Mutational analysis of a minibinder against chicken S100-A11

A binder for this largely helical site on protein S100-A11 from Gallus gallus had to contend with mixed chemistry. Nonpolar side chains, which favor burial, lay among charged and polar groups, which are costly to remove from water unless they find a partner.

Target sequence: MSKVSPTETERCIESLLAVFQRYAGREGDNLKLSKKEFRTFMNTELASFTKNQKDPAVVDRMMKRLDINSDGQLDFQEFLNLIGGIAVACHDALLVQPPHP

Starting sequence of the 82-residue minibinder: SNFTEKLIKELEELANSDEDDTEILGEKAEDVKEMIEESEEENMPDIREVKAKLEFIIIFAPILPADMIKRVFLRMVLILRN

Modelled complex:
Amino acid sequence: MSKVSPTETERCIESLLAVFQRYAGREGDNLKLSKKEFRTFMNTELASFTKNQKDPAVVDRMMKRLDINSDGQLDFQEFLNLIGGIAVACHDALLVQPPHP
Amino acid sequence: SNFTEKLIKELEELANSDEDDTEILGEKAEDVKEMIEESEEENMPDIREVKAKLEFIIIFAPILPADMIKRVFLRMVLILRN
Repeated sequence: MSKVSPTETERCIESLLAVFQRYAGREGDNLKLSKKEFRTFMNTELASFTKNQKDPAVVDRMMKRLDINSDGQLDFQEFLNLIGGIAVACHDALLVQPPHP
Repeated sequence: SNFTEKLIKELEELANSDEDDTEILGEKAEDVKEMIEESEEENMPDIREVKAKLEFIIIFAPILPADMIKRVFLRMVLILRN
């Protein structure tokens, strides 16, 4: 008897949901990220992207751009828009050599 | 065309820039996007693709490494040269 295992893509989706849920709801609504929860997520899980930021308000401005319904929180769809944007940037960067080899 | 050559030059200057402030790189991406929008060539396929990447940079630059942003500018140059 065999058991159907999730594909690599399905595992990636499950991992993204697990990460979102790890940070969402620490301050109430477990379906959304508050500004504080989003900042914690960015500085923990995407630290390589945020360590070179000199302005602490950068994360707040990014959250405002992602917050489609303007409720001050990010739902999972808005969170995925961030992840997708970063993934696209990584992919485009892989297609070229660095400008200064 | 003359516009495409100008666009390539602008993007190469950004890709090769010593600028490390990602907010400034995002502002410059916005300037280049406006240059495209004011042109008569905005709807050419390669220029539309470059415009879409500029819109992406404008949104995400605050959280991207500067070197990654510069590689995306270089990707745009390669698109226009094909």

All structures and outcomes described here were computed, not measured. The starting binder could not be placed reliably on the target. Each design was made from, and compared with, the best sequence up to that point, called the parent sequence. Mutations always refer to the binder.

1. With A15→D applied in helix 1, predicted binding was reduced. Neither version had a reliable pose, so no contact explained the decline. Aspartate favors a helix less than alanine does, which may have contributed. The parent sequence was kept.

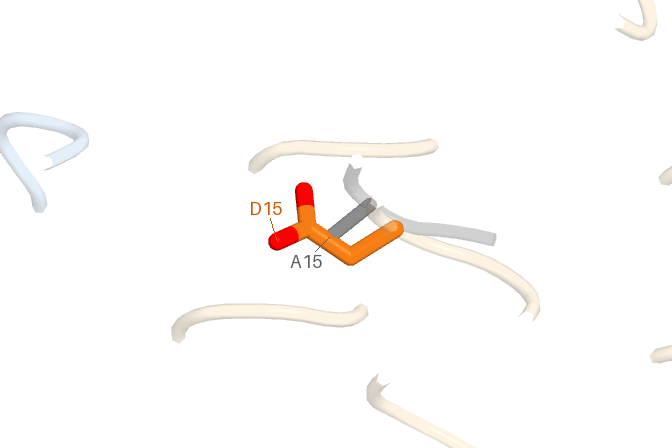
Close-up of A15→D, with the old side chain gray and the new one orange; target residues, blue in close-ups, are too distant to be drawn here. Here and below, any dashes link polar atoms that lie close in one sampled model; some don't hold up in repeat predictions, and the text doesn't count them.

2. Given I63→K, in the loop between helices 3 and 4, the design was expected to fall short of the parent sequence in binding. The pose remained uncertain. A cost for replacing a nonpolar side chain with a charged one was plausible, but could not be traced to contacts. The mutation was dropped.

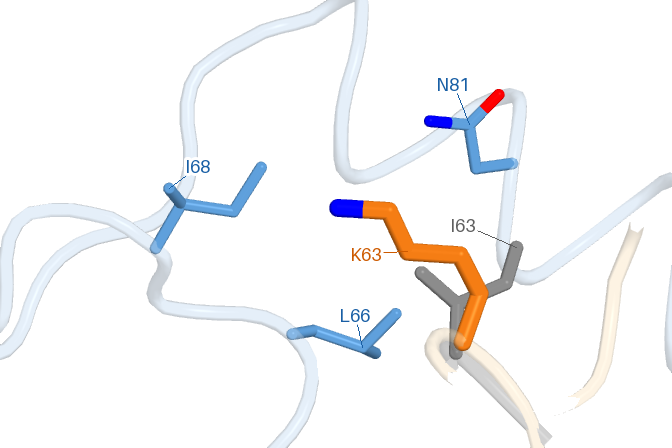
I63→K, with the old binder laid onto the new pose, beside target L66, I68 and N81.

3. When the loop mutations N43→D and P62→G were made with F60→Y in helix 3 and M68→I in helix 4, predicted binding stayed about the same. There was still no dependable pose to interpret. The mutations may each have been neutral or may have offset one another, and none was retained.

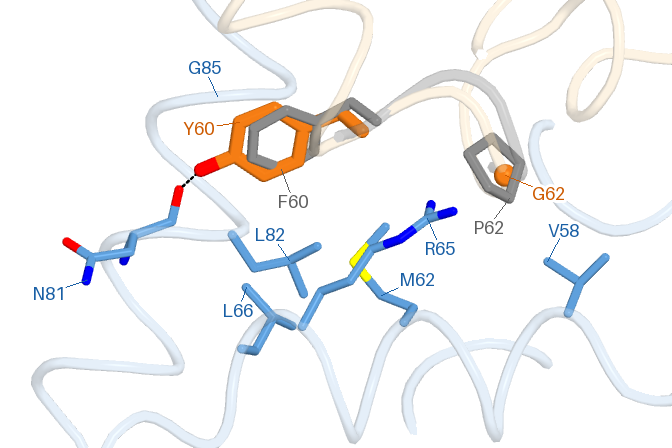
F60→Y and P62→G with target V58, M62, R65, L66, N81, L82 and G85.

4. The model estimated that P65→L, in the loop before helix 4, diminished binding. Proline restricts the backbone, so leucine may have loosened the loop, although neither version was placed firmly enough to support a structural explanation. Proline was kept.

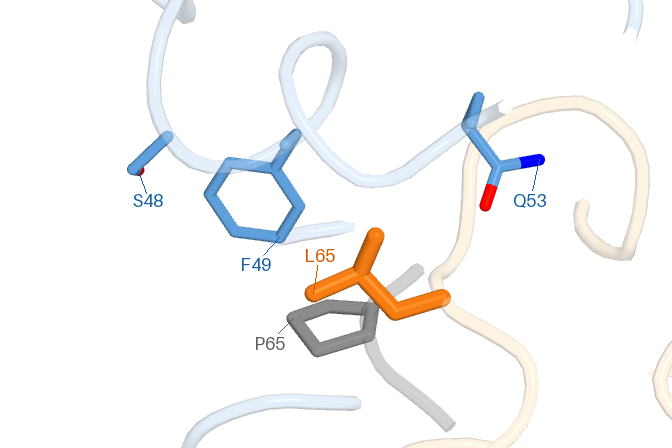
P65→L with target S48, F49 and Q53.

5. Mutation F56→R, in helix 3, was flagged as raising predicted affinity. The binder now adopted a credible pose, with R56 resting against target V88. Arginine can pack through its aliphatic stem while leaving its charged tip in water, which may have suited this position better than a wholly nonpolar ring. That contact alone did not explain why the pose settled. This design became the parent sequence.

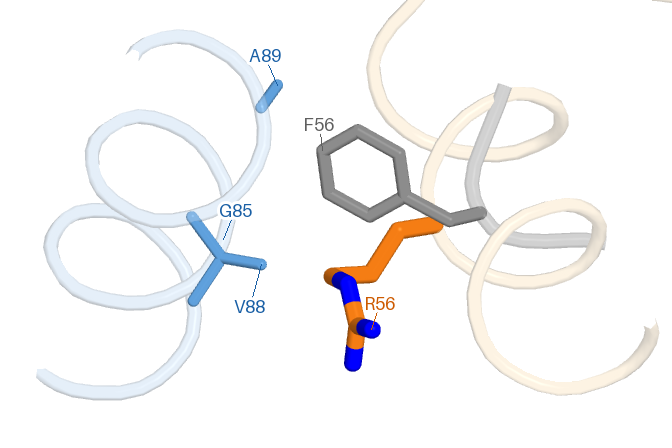
F56→R with target G85, V88 and A89.

6. With I58→A in helix 3, P62→G in the loop, and M68→K and R71→K in helix 4, modelled binding was reduced. Binder position 58 lost its backbone hydrogen bond to target R65, whereas G62 preserved the one to target Q53. Binder M68 had lain against target A89 and C90, but lysine shifted to target A93 and L94. Binder K71 lost arginine's packing and hydrogen bond at target A93.

Elsewhere, gains that included a salt bridge from binder E30 to target R65 came with lost packing against target M42, L66 and D92. A looser fit along the target helices may have outweighed those gains, but no single mutation could be blamed. The set was discarded.

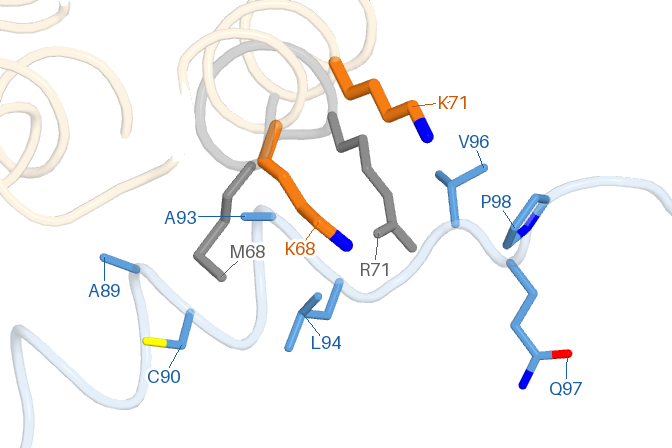
M68→K and R71→K with target residues including A89, C90, A93, L94 and V96.

7. Given F60→W in helix 3, the design was expected to bind about as well as the parent sequence. Tryptophan covered the same patch of target M62, L66, L82 and G85 and also reached target N81. Binder I59 gained a backbone hydrogen bond to target R65, while binder R75 left target L95. The patch appeared to accommodate a larger ring without rewarding it, and phenylalanine stayed.

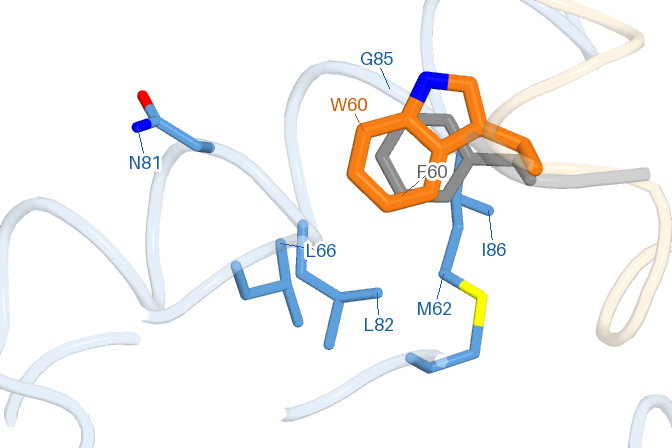
F60→W with target M62, L66, N81, L82, G85 and I86.

8. When P45→E was made in helix 3, predicted binding stayed essentially level. Neither residue touched the target consistently, which probably explained the tolerance. Closer packing of binder I59 against target R65 and L66 brought no evident benefit, and the mutation was not carried forward.

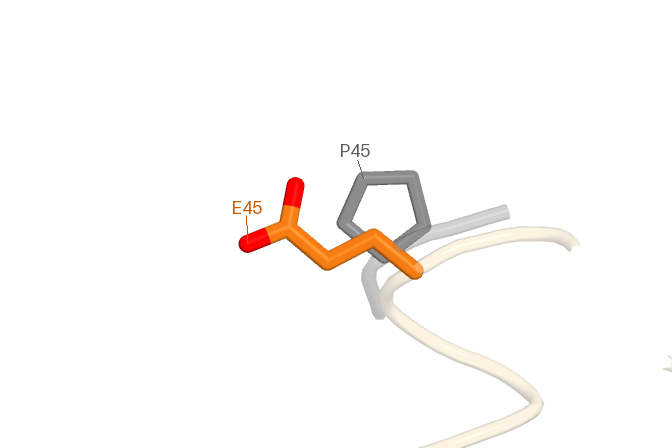
P45→E, with no target residue near enough to be drawn.

9. The model estimated that T22→N in helix 2, F60→Y in helix 3, P62→T in the loop and R75→L in helix 4 together diminished binding. Binder position 22 lost a glancing contact with target Q53. Binder Y60 gained a hydrogen bond to the backbone of target N81 but left target L66, and binder L75 added packing against target D92. Binder T62 met target V58 but lacked proline's backbone hydrogen bond to target Q53. The backbone bond from binder I58 to target R65 also disappeared. Losing these backbone links may have mattered, although the mutations were not separated. The parent sequence stood.

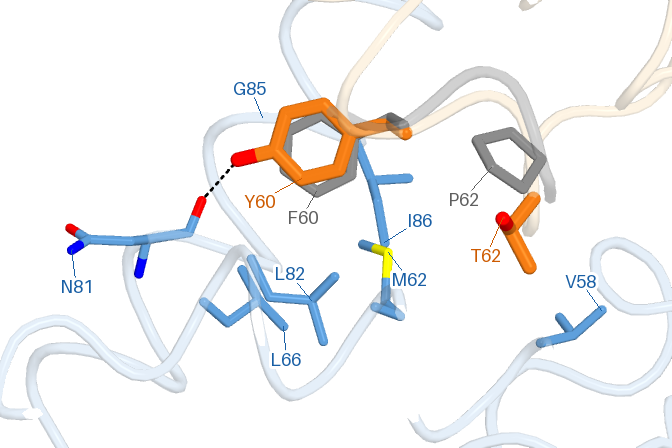
F60→Y and P62→T with target residues including V58, M62, L66, N81 and L82.

10. The pair K53→H in helix 3 and I63→F in the loop was flagged as greatly lowering predicted affinity. No reliable pose remained. In the parent sequence, K53 formed a salt bridge with target D92, and I63 sat among target M42, F49, M62 and I86. Mostly uncharged histidine would replace that ion pair poorly, and phenylalanine may have overfilled the nonpolar pocket. Either could have caused the decline, and both were dropped.

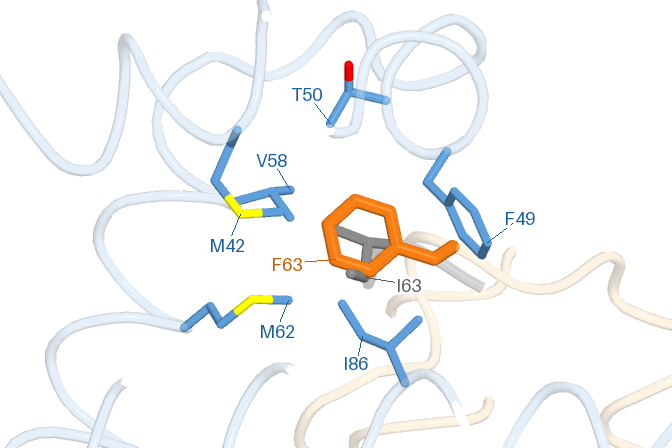
I63→F with target M42, F49, T50, V58, M62 and I86.

11. With I63→L in the loop and R71→F in helix 4 applied, predicted binding was sharply reduced. The pose again became uncertain. Leucine matches isoleucine in size but branches differently, so it may have fitted the pocket poorly. Phenylalanine could not supply the side-chain hydrogen bond that binder R71 had made to the backbone of target A93. The two effects could not be distinguished, and neither mutation was kept.

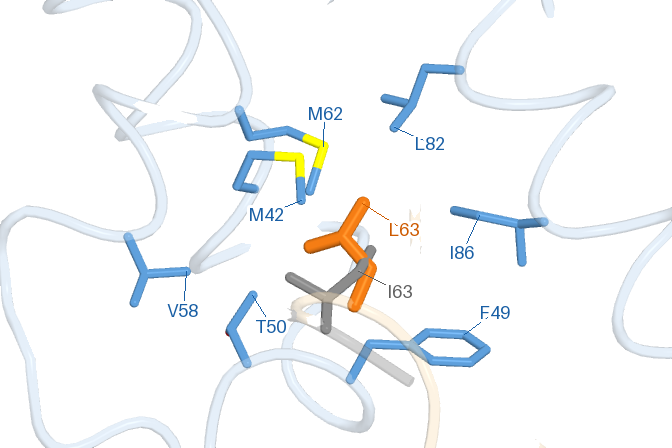
I63→L with target residues including M42, F49, M62, L82 and I86.

12. Given I58→H and I59→F in helix 3, the design was expected to surpass the parent sequence in binding by a wide margin. Binder I59 had only grazed target M62, R65 and L66, whereas F59 packed against them and formed a backbone hydrogen bond to target R65. Binder H58 preserved its position's backbone bond to that arginine. Binder P62 also gained packing there, while binder F60 lost target L66.

The larger ring plausibly covered nonpolar surface that isoleucine had scarcely reached, including the arginine stem, although a contribution from histidine could not be excluded. Both mutations entered the parent sequence.

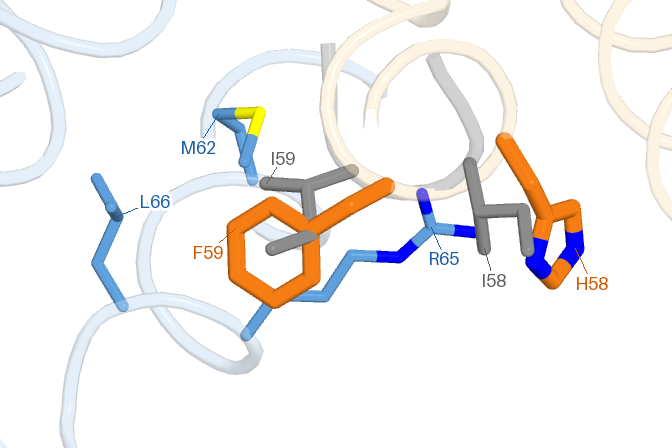
I59→F and I58→H with target M62, R65 and L66.

13. When T22→Y in helix 2, I63→V in the loop, and M68→I and L78→Q in helix 4 were made, predicted binding went up. Where threonine had made no lasting contact, binder Y22 lay against target Q53 and V58 and hydrogen-bonded to target D55 and R61. Binder V63, β-branched like isoleucine, retained target M42, M62 and I86. Binder I68 kept target A89 and exchanged target F49 and C90 for A93. Binder Q78 remained against target V96 and added a hydrogen bond to the backbone of target L95, which a leucine side chain could not make. Contacts alone could not apportion the gain, and all four mutations were carried forward.

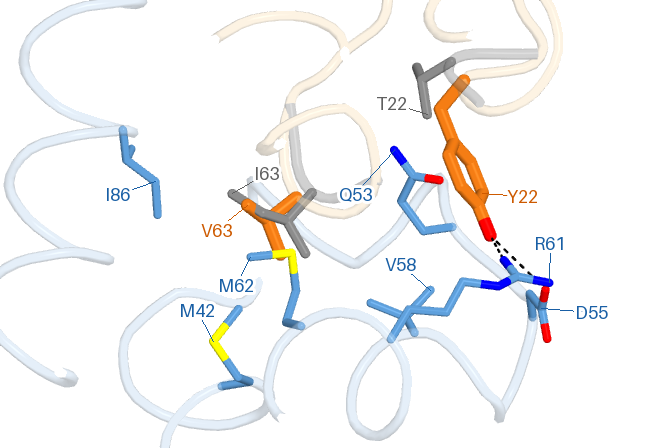
I63→V and T22→Y with target M42, Q53, D55, V58, R61, M62 and I86.

14. The model estimated that the reversion Y22→T in helix 2 left binding about unchanged. All of tyrosine's contacts vanished, while among other shifts binder R56 gained a salt bridge to target D92 and binder V63 reached target L82. Tyrosine therefore seemed dispensable, and the preceding gain more likely arose among the other three mutations. The parent sequence retained Y22.

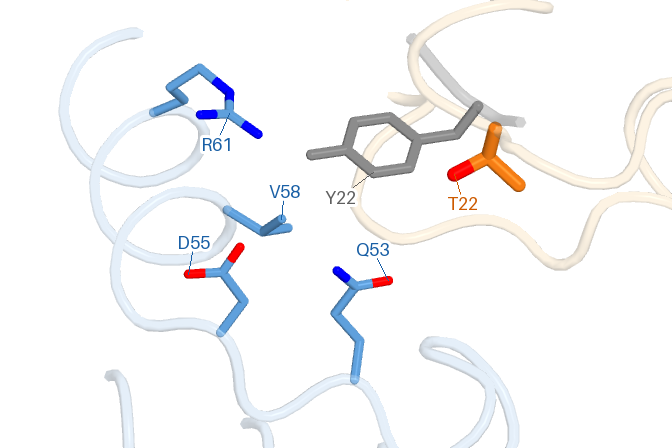
Y22→T with target Q53, D55, V58 and R61.

15. Mutation R71→K, in helix 4, registered as roughly flat in predicted affinity. Lysine still touched target A93 but lost the hydrogen bond to its backbone and the packing against target V96. Binder Y22 also lost contacts, while binder E23 and P62 gained packing against target R61. The arginine hydrogen bond thus appeared unnecessary in this background, at least with another long cationic residue in place. Arginine was kept.

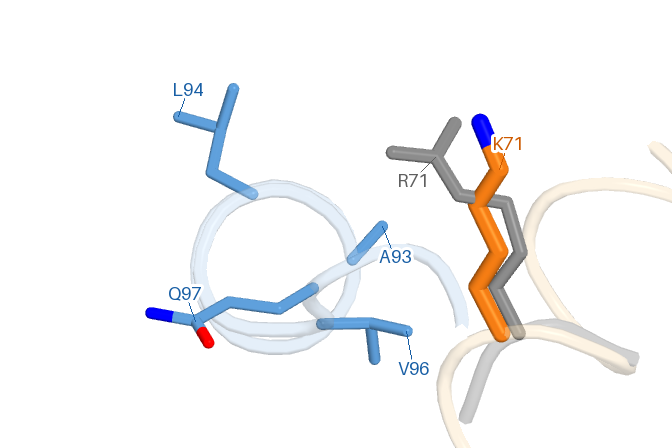
R71→K with target A93, L94, V96 and Q97.

16. With F59→I in helix 3, V63→I in the loop, and R71→K and Q78→R in helix 4, computed binding was reduced. Binder I59 held on to target R65 but lost target M62, and binder I63 added target L82. Binder K71 lost the hydrogen bond to target A93, and binder R78 bonded to the backbone of target V96 instead of L95. The backbone bond from binder P62 to target Q53 was also lost. Because R71→K alone had been neutral, the other mutations were likelier causes, with removal of the aromatic ring a plausible but unisolated contributor. None was adopted.

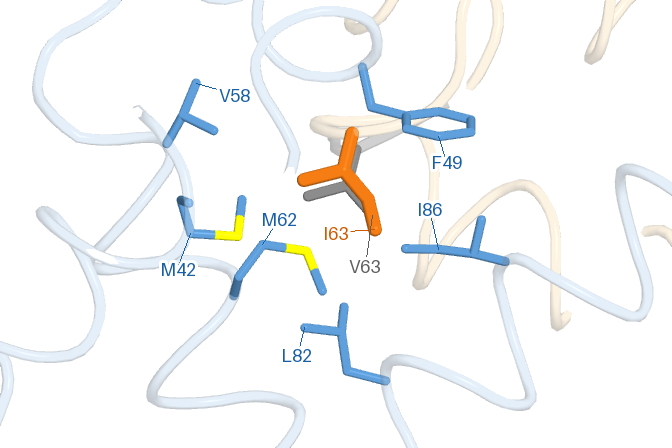
V63→I with target M42, F49, V58, M62, L82 and I86.

Design 13 was the best overall, carrying T22→Y, F56→R, I58→H, I59→F, I63→V, M68→I and L78→Q. It was predicted to bind far better than the starting sequence, with moderate confidence in its interface.

Final sequence: SNFTEKLIKELEELANSDEDDYEILGEKAEDVKEMIEESEEENMPDIREVKAKLERIHFFAPVLPADIIKRVFLRMVQILRN

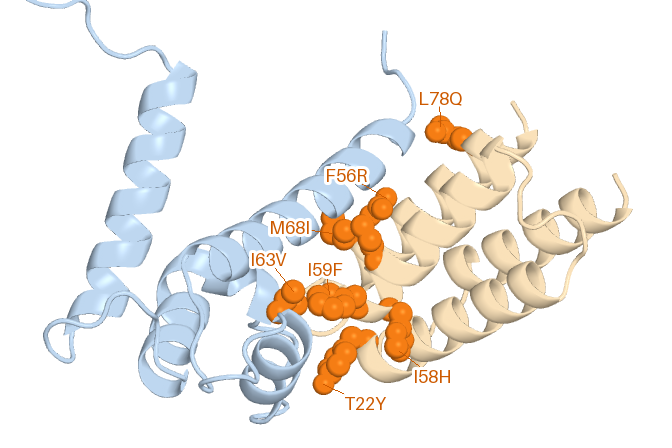
The whole final complex, with the target pale blue, the binder pale orange and side chains that differ from the start shown as orange spheres.

Overall, the predictions favored a nonpolar center built from binder helix 3 and the following loop. Aromatic rings at binder positions 59 and 60 covered target M62, R65, L82 and G85, with the largest gain coming when F59 arrived together with H58. A compact, β-branched residue at binder position 63 fitted against target M42, M62 and I86. Binder L64, P65, I68 and V72 extended the nonpolar cover toward target F49, A89 and A93.

Around this center, the favored design had backbone hydrogen bonds from binder positions 58 and 59 to target R65 and from binder P62 to target Q53. Cationic binder K53 paired with target D92, and long polar side chains at binder positions 71, 75 and 78 lay along target D92 to V96. Arginine was preferred to phenylalanine at binder position 56, the only gain isolated to one mutation, although it made no steady contact in the final model.

The predictions disfavored binder D15, K63 and L65 individually. They also disfavored combinations that replaced binder P62 once a pose had formed and, most strongly, the binder pairs H53 with F63 and L63 with F71. Extra contacts were not enough in themselves, since neither W60 nor Y22 in the binder gave a clear predicted advantage.